# A nanobody interface with an antibiotic biosynthesis monooxygenase

The starting design is a nanobody directed at an antibiotic biosynthesis monooxygenase from *Candidatus* Aeolococcus gillhamiae. All structures here are predicted, and every binding outcome is computed from them rather than measured.

Target sequence: MAVAFLFEAEGADGSQYDEVMRGIGRAELDSDTPEGIISHIAGPTATGWRVVDVWESEEQAGRFYGSESFQKAASILPAMQQHSWQLHRLETYKAVRATGA

Starting design: QVQLVETGGGLVQPGGSLRLSCAASGFTFRSLNMGWARQVPGKGLEWVSYIFKDGEIKYQDSVKGRFTISRDNAKSTVYLQMNSLKPEDTAVYYCATMYVGEEDPLLYFSWGQGTQVTVSS

Modelled complex:
Amino acid sequence: MAVAFLFEAEGADGSQYDEVMRGIGRAELDSDTPEGIISHIAGPTATGWRVVDVWESEEQAGRFYGSESFQKAASILPAMQQHSWQLHRLETYKAVRATGA
Amino acid sequence: QVQLVETGGGLVQPGGSLRLSCAASGFTFRSLNMGWARQVPGKGLEWVSYIFKDGEIKYQDSVKGRFTISRDNAKSTVYLQMNSLKPEDTAVYYCATMYVGEEDPLLYFSWGQGTQVTVSS
């Protein structure tokens, strides 16, 4: 069952996020994509940084988040809030130009 | 599940030393990567140091050479030896760990209650 994870790190910024991504080998897109990840989106909030990961299974997510690579790279972040939920529906579309205005 | 209790904070003059301790329970301690963070007055929470289960250690640049992190797996305890303390080290210090649950694949982040360190002349 596909699962989504929301992470929010108060006080974090894009340079810290970029450092984490370098630490797990994902600064250069796609060559070290974790097994089972479907989607990764990330960006600033008013007070910090937000990431949403979507995985094929909880087991694959747990293997990645429990890896030494992830644990060591993420140690520089301030405290994170985490939420997860099972997906009822997942649809992936190719990018399209804006709403057709 | 992981319970963390910090001790060892106090009031000290600049140039002084303190040793913080953090006792952990509720998980196999040797499997935890352990760290310290601090809440500096008027600023956000910032990481200070980490010691990983394989023995690798990281320090924030501002504390390198002054602070030493260590762990005693037999006592389920992590330490932070703080030497040459400065007024800017004044903060509430928190022990912290990040781990994946034993019975689910969820990422957990645990904190202690914090211990106050005040460096003032």

Numbering is sequential along each chain. The binder's CDR2 lies against a target helix around Lys72 and Ser75, while framework residues cover the target's Ile76 and Ala79. CDR3 reaches across the helical surface to the target's strand residues Phe5, Phe7 and Gln82. Each round makes substitutions in the baseline, the best binder so far.

## CDR3 and the neighbouring loops

Round 1 combines Tyr99Phe, Pro105Arg and Leu107Asp in CDR3. Tyr99 grazes the target's Gln71, Pro105 rests on its Glu58, and Leu107 packs against its Phe7, Tyr65 and Phe70. This binder should bind far less avidly than the baseline. No reliable pose emerges; placing a carboxylate among aromatic rings is one plausible cause.

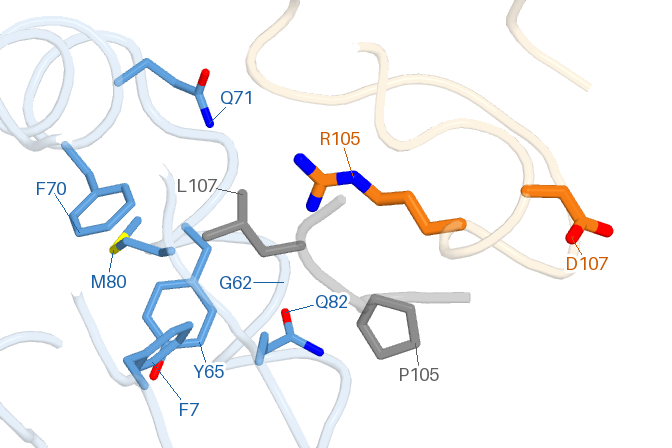
Leu107Asp and Pro105Arg, overlaid on the earlier pose near target Phe7, Tyr65 and Phe70, with old side chains gray, new ones orange and target residues blue. The close-ups each come from a single predicted structure, whose polar contacts are dashed; the description keeps to bonds found in a majority of the models.

Round 2 brings Asn33Asp, Leu106Ala and Tyr108Arg. Asn33, in CDR1, brushes the target's Glu68 and Gln71, Leu106 packs on its Phe5, and Tyr108 has no stable partner. Together they greatly weaken the predicted association. The binder cannot be placed confidently, perhaps because alanine offers little contact or aspartate repels the target's Glu68.

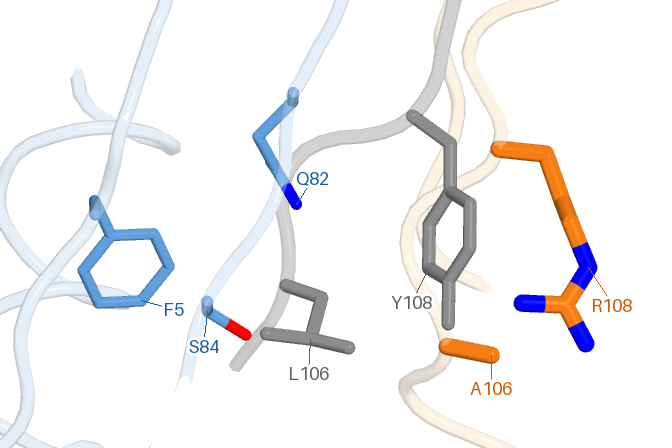
Leu106Ala and Tyr108Arg, overlaid on the earlier pose near target Phe5, Gln82 and Ser84.

Round 3 pairs Met98Arg with Tyr108Arg. Met98, at the base of CDR3, lies against the target's Gln71 and Ala74, while Tyr108 remains unengaged. The model indicates improved binding, and both substitutions enter the baseline. Arg98 keeps the packing and adds hydrogen bonds to the target backbone at Ala74 and Leu77. Its guanidinium probably suits the carbonyls exposed where the helix ends. Arg108 finds no steady partner, although its contribution is not isolated.

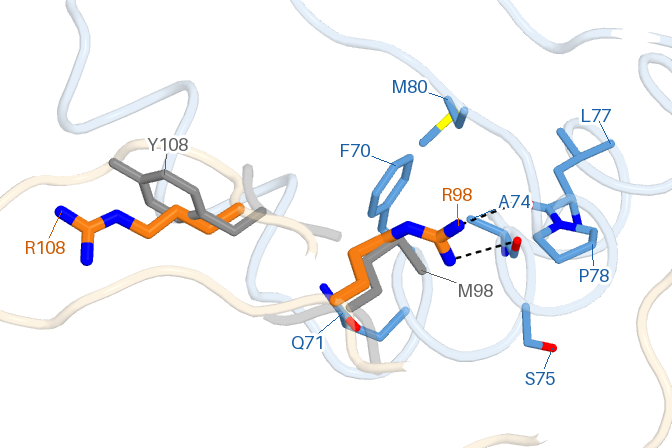
Met98Arg and Tyr108Arg, with target Gln71, Ala74 and Leu77.

Round 4 introduces Tyr99Ile and Leu106Tyr, replacing a light touch on the target's Gln71 and packing on its Phe5. The pair is likely to be very detrimental to binding. No dependable pose remains. A ring at 106 may be too bulky, or Tyr99 may support the loop's shape.

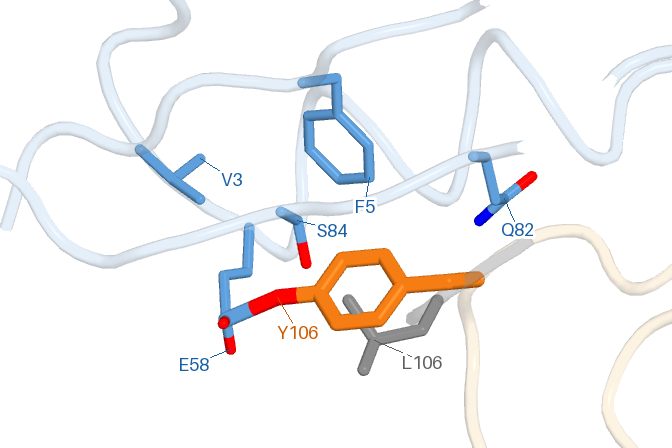
Leu106Tyr, with target Phe5, Glu58, Gln82 and Ser84.

Round 5 makes Phe52Tyr and Arg98Thr. Phe52, in CDR2, covers the target's Lys72 and Ser75, and Arg98 bonds to the helix end. The binder may well bind much less avidly. Its placement becomes uncertain; threonine is presumably too short to replace arginine's bonds, though the added hydroxyl at 52 could also matter.

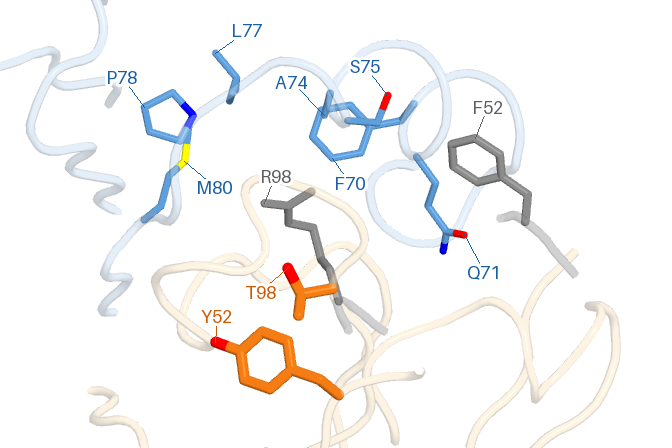
Arg98Thr and Phe52Tyr, with target Ala74, Ser75 and Leu77.

## Around the target's acidic and aromatic patches

Round 6 concerns Glu56Asp, Pro105Tyr and Leu106Gln. Glu56 forms a salt bridge with the target's Lys72, Pro105 touches its Glu58 and Glu59, and Leu106 meets its Phe5. The set helps predicted binding and is carried forward. Asp56 preserves the bridge, while Tyr105 extends the packing to the target's Gly62, which Val100 now also reaches. Gln106 trades nonpolar contact for hydrogen bonds to the target's Glu58, Gln82 and Ser84. An amide, both donor and acceptor, plausibly suits this polar rim, but the substitutions share the credit.

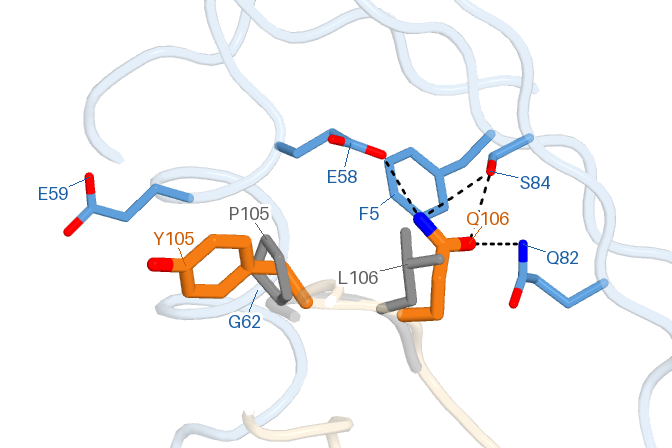
Pro105Tyr and Leu106Gln, with target Glu58, Glu59, Gly62, Gln82 and Ser84.

Round 7 applies Tyr105Asp and Leu107Gly. Tyr105 covers the target's Glu58, Glu59 and Gly62, and Leu107 occupies its aromatic patch. The variant should bind far less avidly than the baseline. It has no convincing pose, probably because aspartate faces like charges and glycine leaves the patch uncovered.

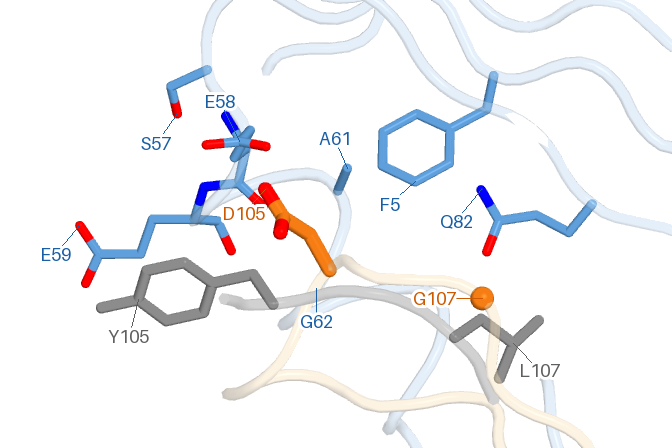
Leu107Gly and Tyr105Asp, overlaid on the earlier pose near target Phe5, Glu58 and Glu59.

Round 8 joins Arg98Gln to Val100Trp. Arg98 bonds to the target's Ala74 and Leu77, and Val100 sits on its Gly62, Tyr65 and Gly66. The predicted association weakens. Gln98 bonds instead to the target backbone at Gln71, Trp100 touches the same residues as valine, and Gln106 loses its bonds to the target's Gln82 and Ser84. New contacts from Tyr105 and Phe109 apparently fail to compensate.

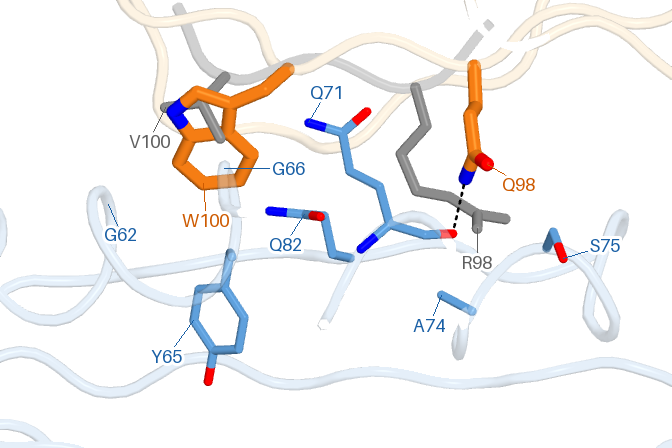
Arg98Gln and Val100Trp, with target Gly62, Tyr65, Gly66 and Gln71.

Round 9 comprises Tyr50Phe, Tyr99Leu and Tyr105Thr. These tyrosines respectively pack on the target's Ser75, skim its Gln71 and cover its Glu58, Glu59 and Gly62. Modelled binding is severely impaired. Without a trustworthy pose the cause is unclear, although threonine offers much less surface than a ring.

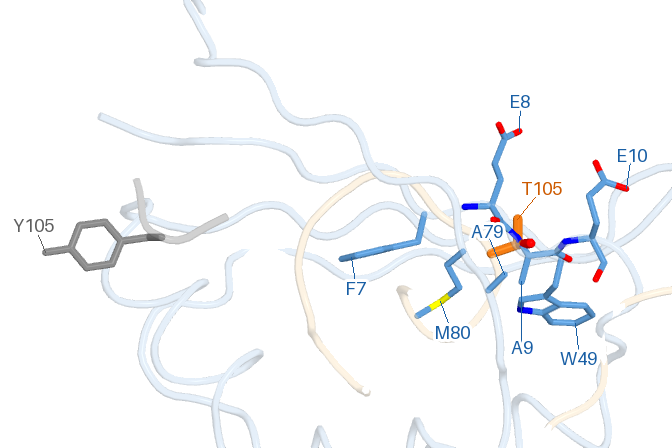
Tyr105Thr, overlaid on the earlier pose, with target Phe7, Trp49, Ala79 and Met80.

Round 10 tests Tyr50His and Leu107Tyr. Tyr50 rests on the target's Ser75, and Leu107 on its Phe7, Tyr65 and Phe70. The combination is likely to be detrimental to binding. His50 adds a hydrogen bond to the backbone of that serine, and Tyr107 engages the target's Gln82 but misses its Phe70. Leu45, Arg98 and Val100 also lose packing, suggesting that the larger ring may seat the binder less well.

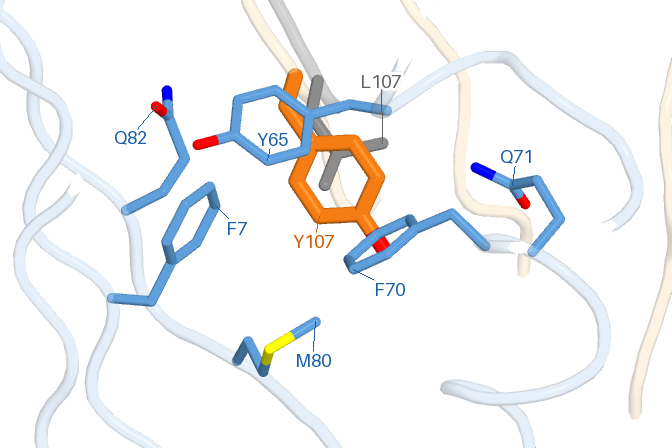
Leu107Tyr, with target Phe7, Tyr65, Phe70 and Gln82.

## The helix end and the surrounding surface

Round 11 couples Arg98Lys with Tyr105Glu. Arg98 bonds to the target backbone at Ala74 and Leu77, while Tyr105 spans its Glu58, Glu59 and Gly62. This binder may well bind far less avidly. Lys98 retains only the Leu77 bond, and Glu105 touches only the like-charged Glu59. Positive charge alone seems not to reproduce arginine's bonding.

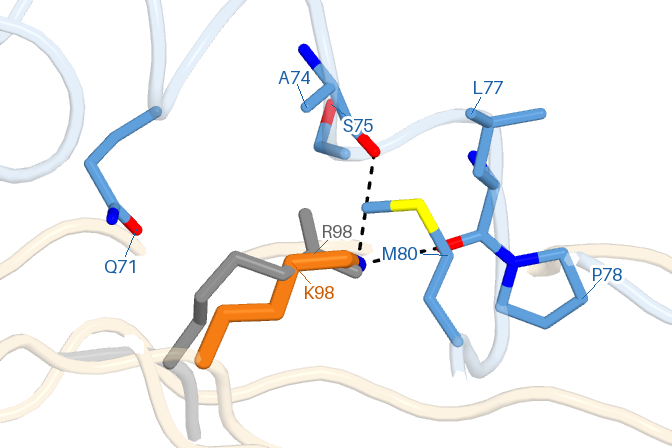
Arg98Lys, with target Ala74, Leu77 and Met80.

Round 12 turns to Ser31Asp and Met34Ile in CDR1, where neither original residue steadily touches the target. They help predicted binding and join the baseline. Neither new side chain makes steady contact either. Arg98 gains a bond to the target backbone at Met80 while leaving its Gln71, and Leu107 packs on the target's Gln82 as Gln106 loses its bond there. The effect is presumably indirect, and the contacts do not establish its cause.

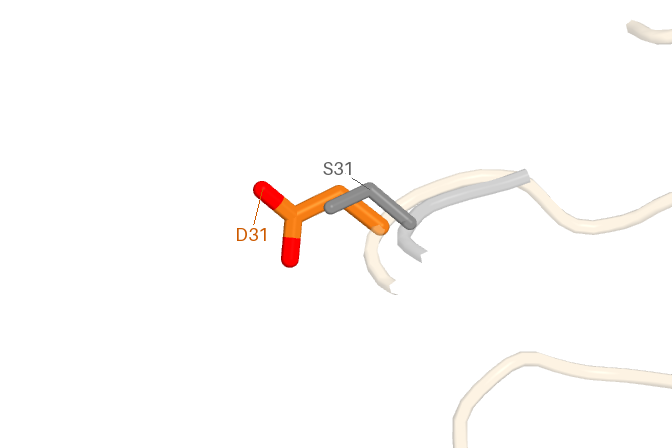
Ser31Asp, with no target residue close enough to be drawn.

Round 13 makes Asn33Gly and Phe109Trp. Asn33 now hydrogen-bonds to the target's Gln71, and Phe109 lightly meets its Met80, Gln81 and Gln82. The variant should bind much less avidly than the baseline. Gly33 loses its contact, while Trp109 packs on the target's Pro78 and Ala79. The indole may crowd this loop, since Ala37 leaves the target's Pro78 and Arg98 loses its Met80 bond.

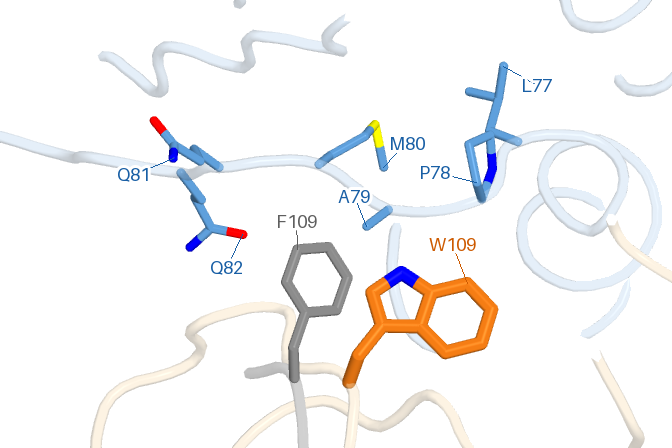
Phe109Trp, with target Pro78, Ala79 and Met80.

Round 14 combines Tyr50Phe, Arg98Lys and Tyr105Arg. Tyr50 meets the target's Ser75, Arg98 bonds to its Ala74, Leu77 and Met80, and Tyr105 covers its Glu58 and Glu59. The predicted association weakens sharply. Phe50 keeps its packing, but Lys98 only skims the helix end and Arg105 merely grazes the target's Gly62. Opposite charge appears insufficient to replace the ring at 105.

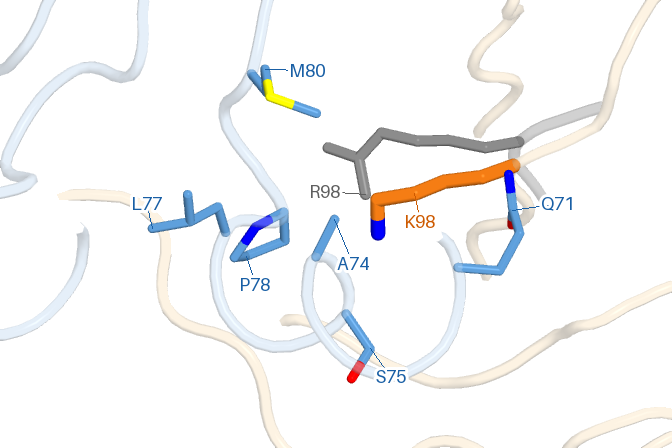
Arg98Lys, with target Ala74, Leu77 and Met80.

Round 15 pairs Arg98Val with Asp104Tyr. Arg98 holds the same backbone bonds, whereas Asp104 hardly reaches the target's Glu58. The model indicates greatly impaired binding. Val98 packs on the target's Ser75, Tyr104 stays peripheral, and the pose shifts, drawing Ala37 and Trp47 off the target's Pro78. Valine's inability to donate side-chain hydrogen bonds is a likely contributor.

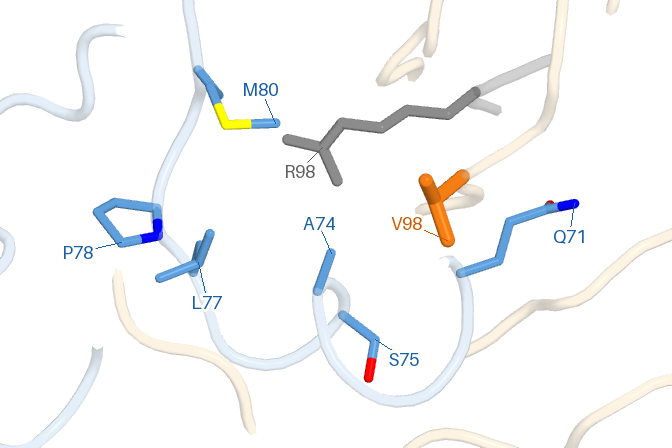
Arg98Val, with target Ala74, Ser75 and Leu77.

Round 16 introduces Asp56Asn, Tyr99Phe and Leu107Glu. Asp56 pairs with the target's Lys72, Tyr99 brushes its Gln71, and Leu107 fills the aromatic patch. The set is likely to be highly detrimental to binding. No credible pose results, plausibly because a salt bridge disappears while a charge enters a nonpolar site.

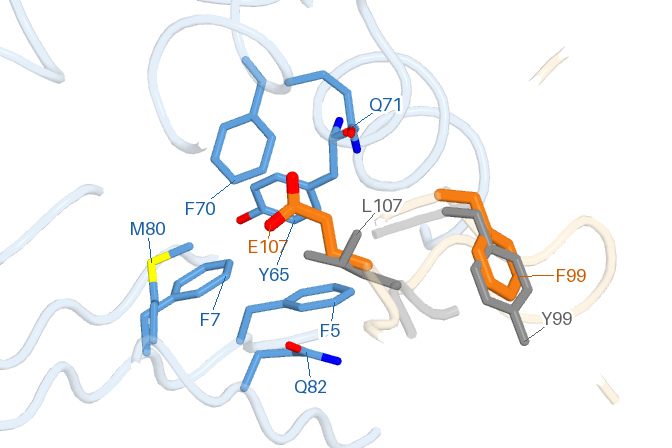
Leu107Glu and Tyr99Phe, overlaid on the earlier pose near target Phe7, Tyr65 and Phe70.

## What the target favors

The best design comes from round 12 and carries Ser31Asp, Met34Ile, Glu56Asp, Met98Arg, Pro105Tyr, Leu106Gln and Tyr108Arg. It is predicted to bind far better than the start, with moderate confidence in the interface.

Final design: QVQLVETGGGLVQPGGSLRLSCAASGFTFRDLNIGWARQVPGKGLEWVSYIFKDGDIKYQDSVKGRFTISRDNAKSTVYLQMNSLKPEDTAVYYCATRYVGEEDYQLRFSWGQGTQVTVSS

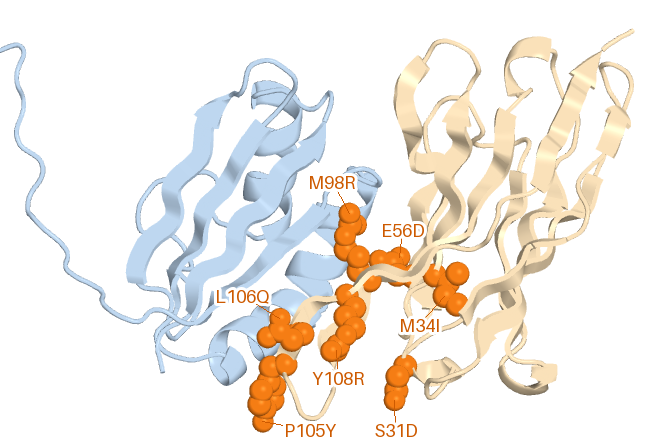
The final complex, with the target pale blue, the binder pale orange and side chains differing from the start as orange spheres.

The predictions favor arginine at binder position 98, bonding to the target backbone at Ala74, Leu77 and Met80, and leucine at 107, against the target's Phe7, Tyr65 and Phe70. Beside the target's Glu58 they favor tyrosine at 105 and glutamine at 106. The favored design also keeps binder Asp54 and Asp56 paired with the target's Lys72, aromatic rings at 50 and 52 over its Ser75, Asn33 bonded to its Gln71, and nonpolar framework residues around its Pro78.

Because substitutions came in groups, the cautions are inferences. The predictions discourage lysine or shorter polar and branched residues at 98, charged or small residues at 105, acids, glycine or tyrosine at 107, and tryptophan at 100 or 109. They also favor keeping binder Tyr99: it scarcely touches the target, yet every variant replacing it lacks a reliable pose.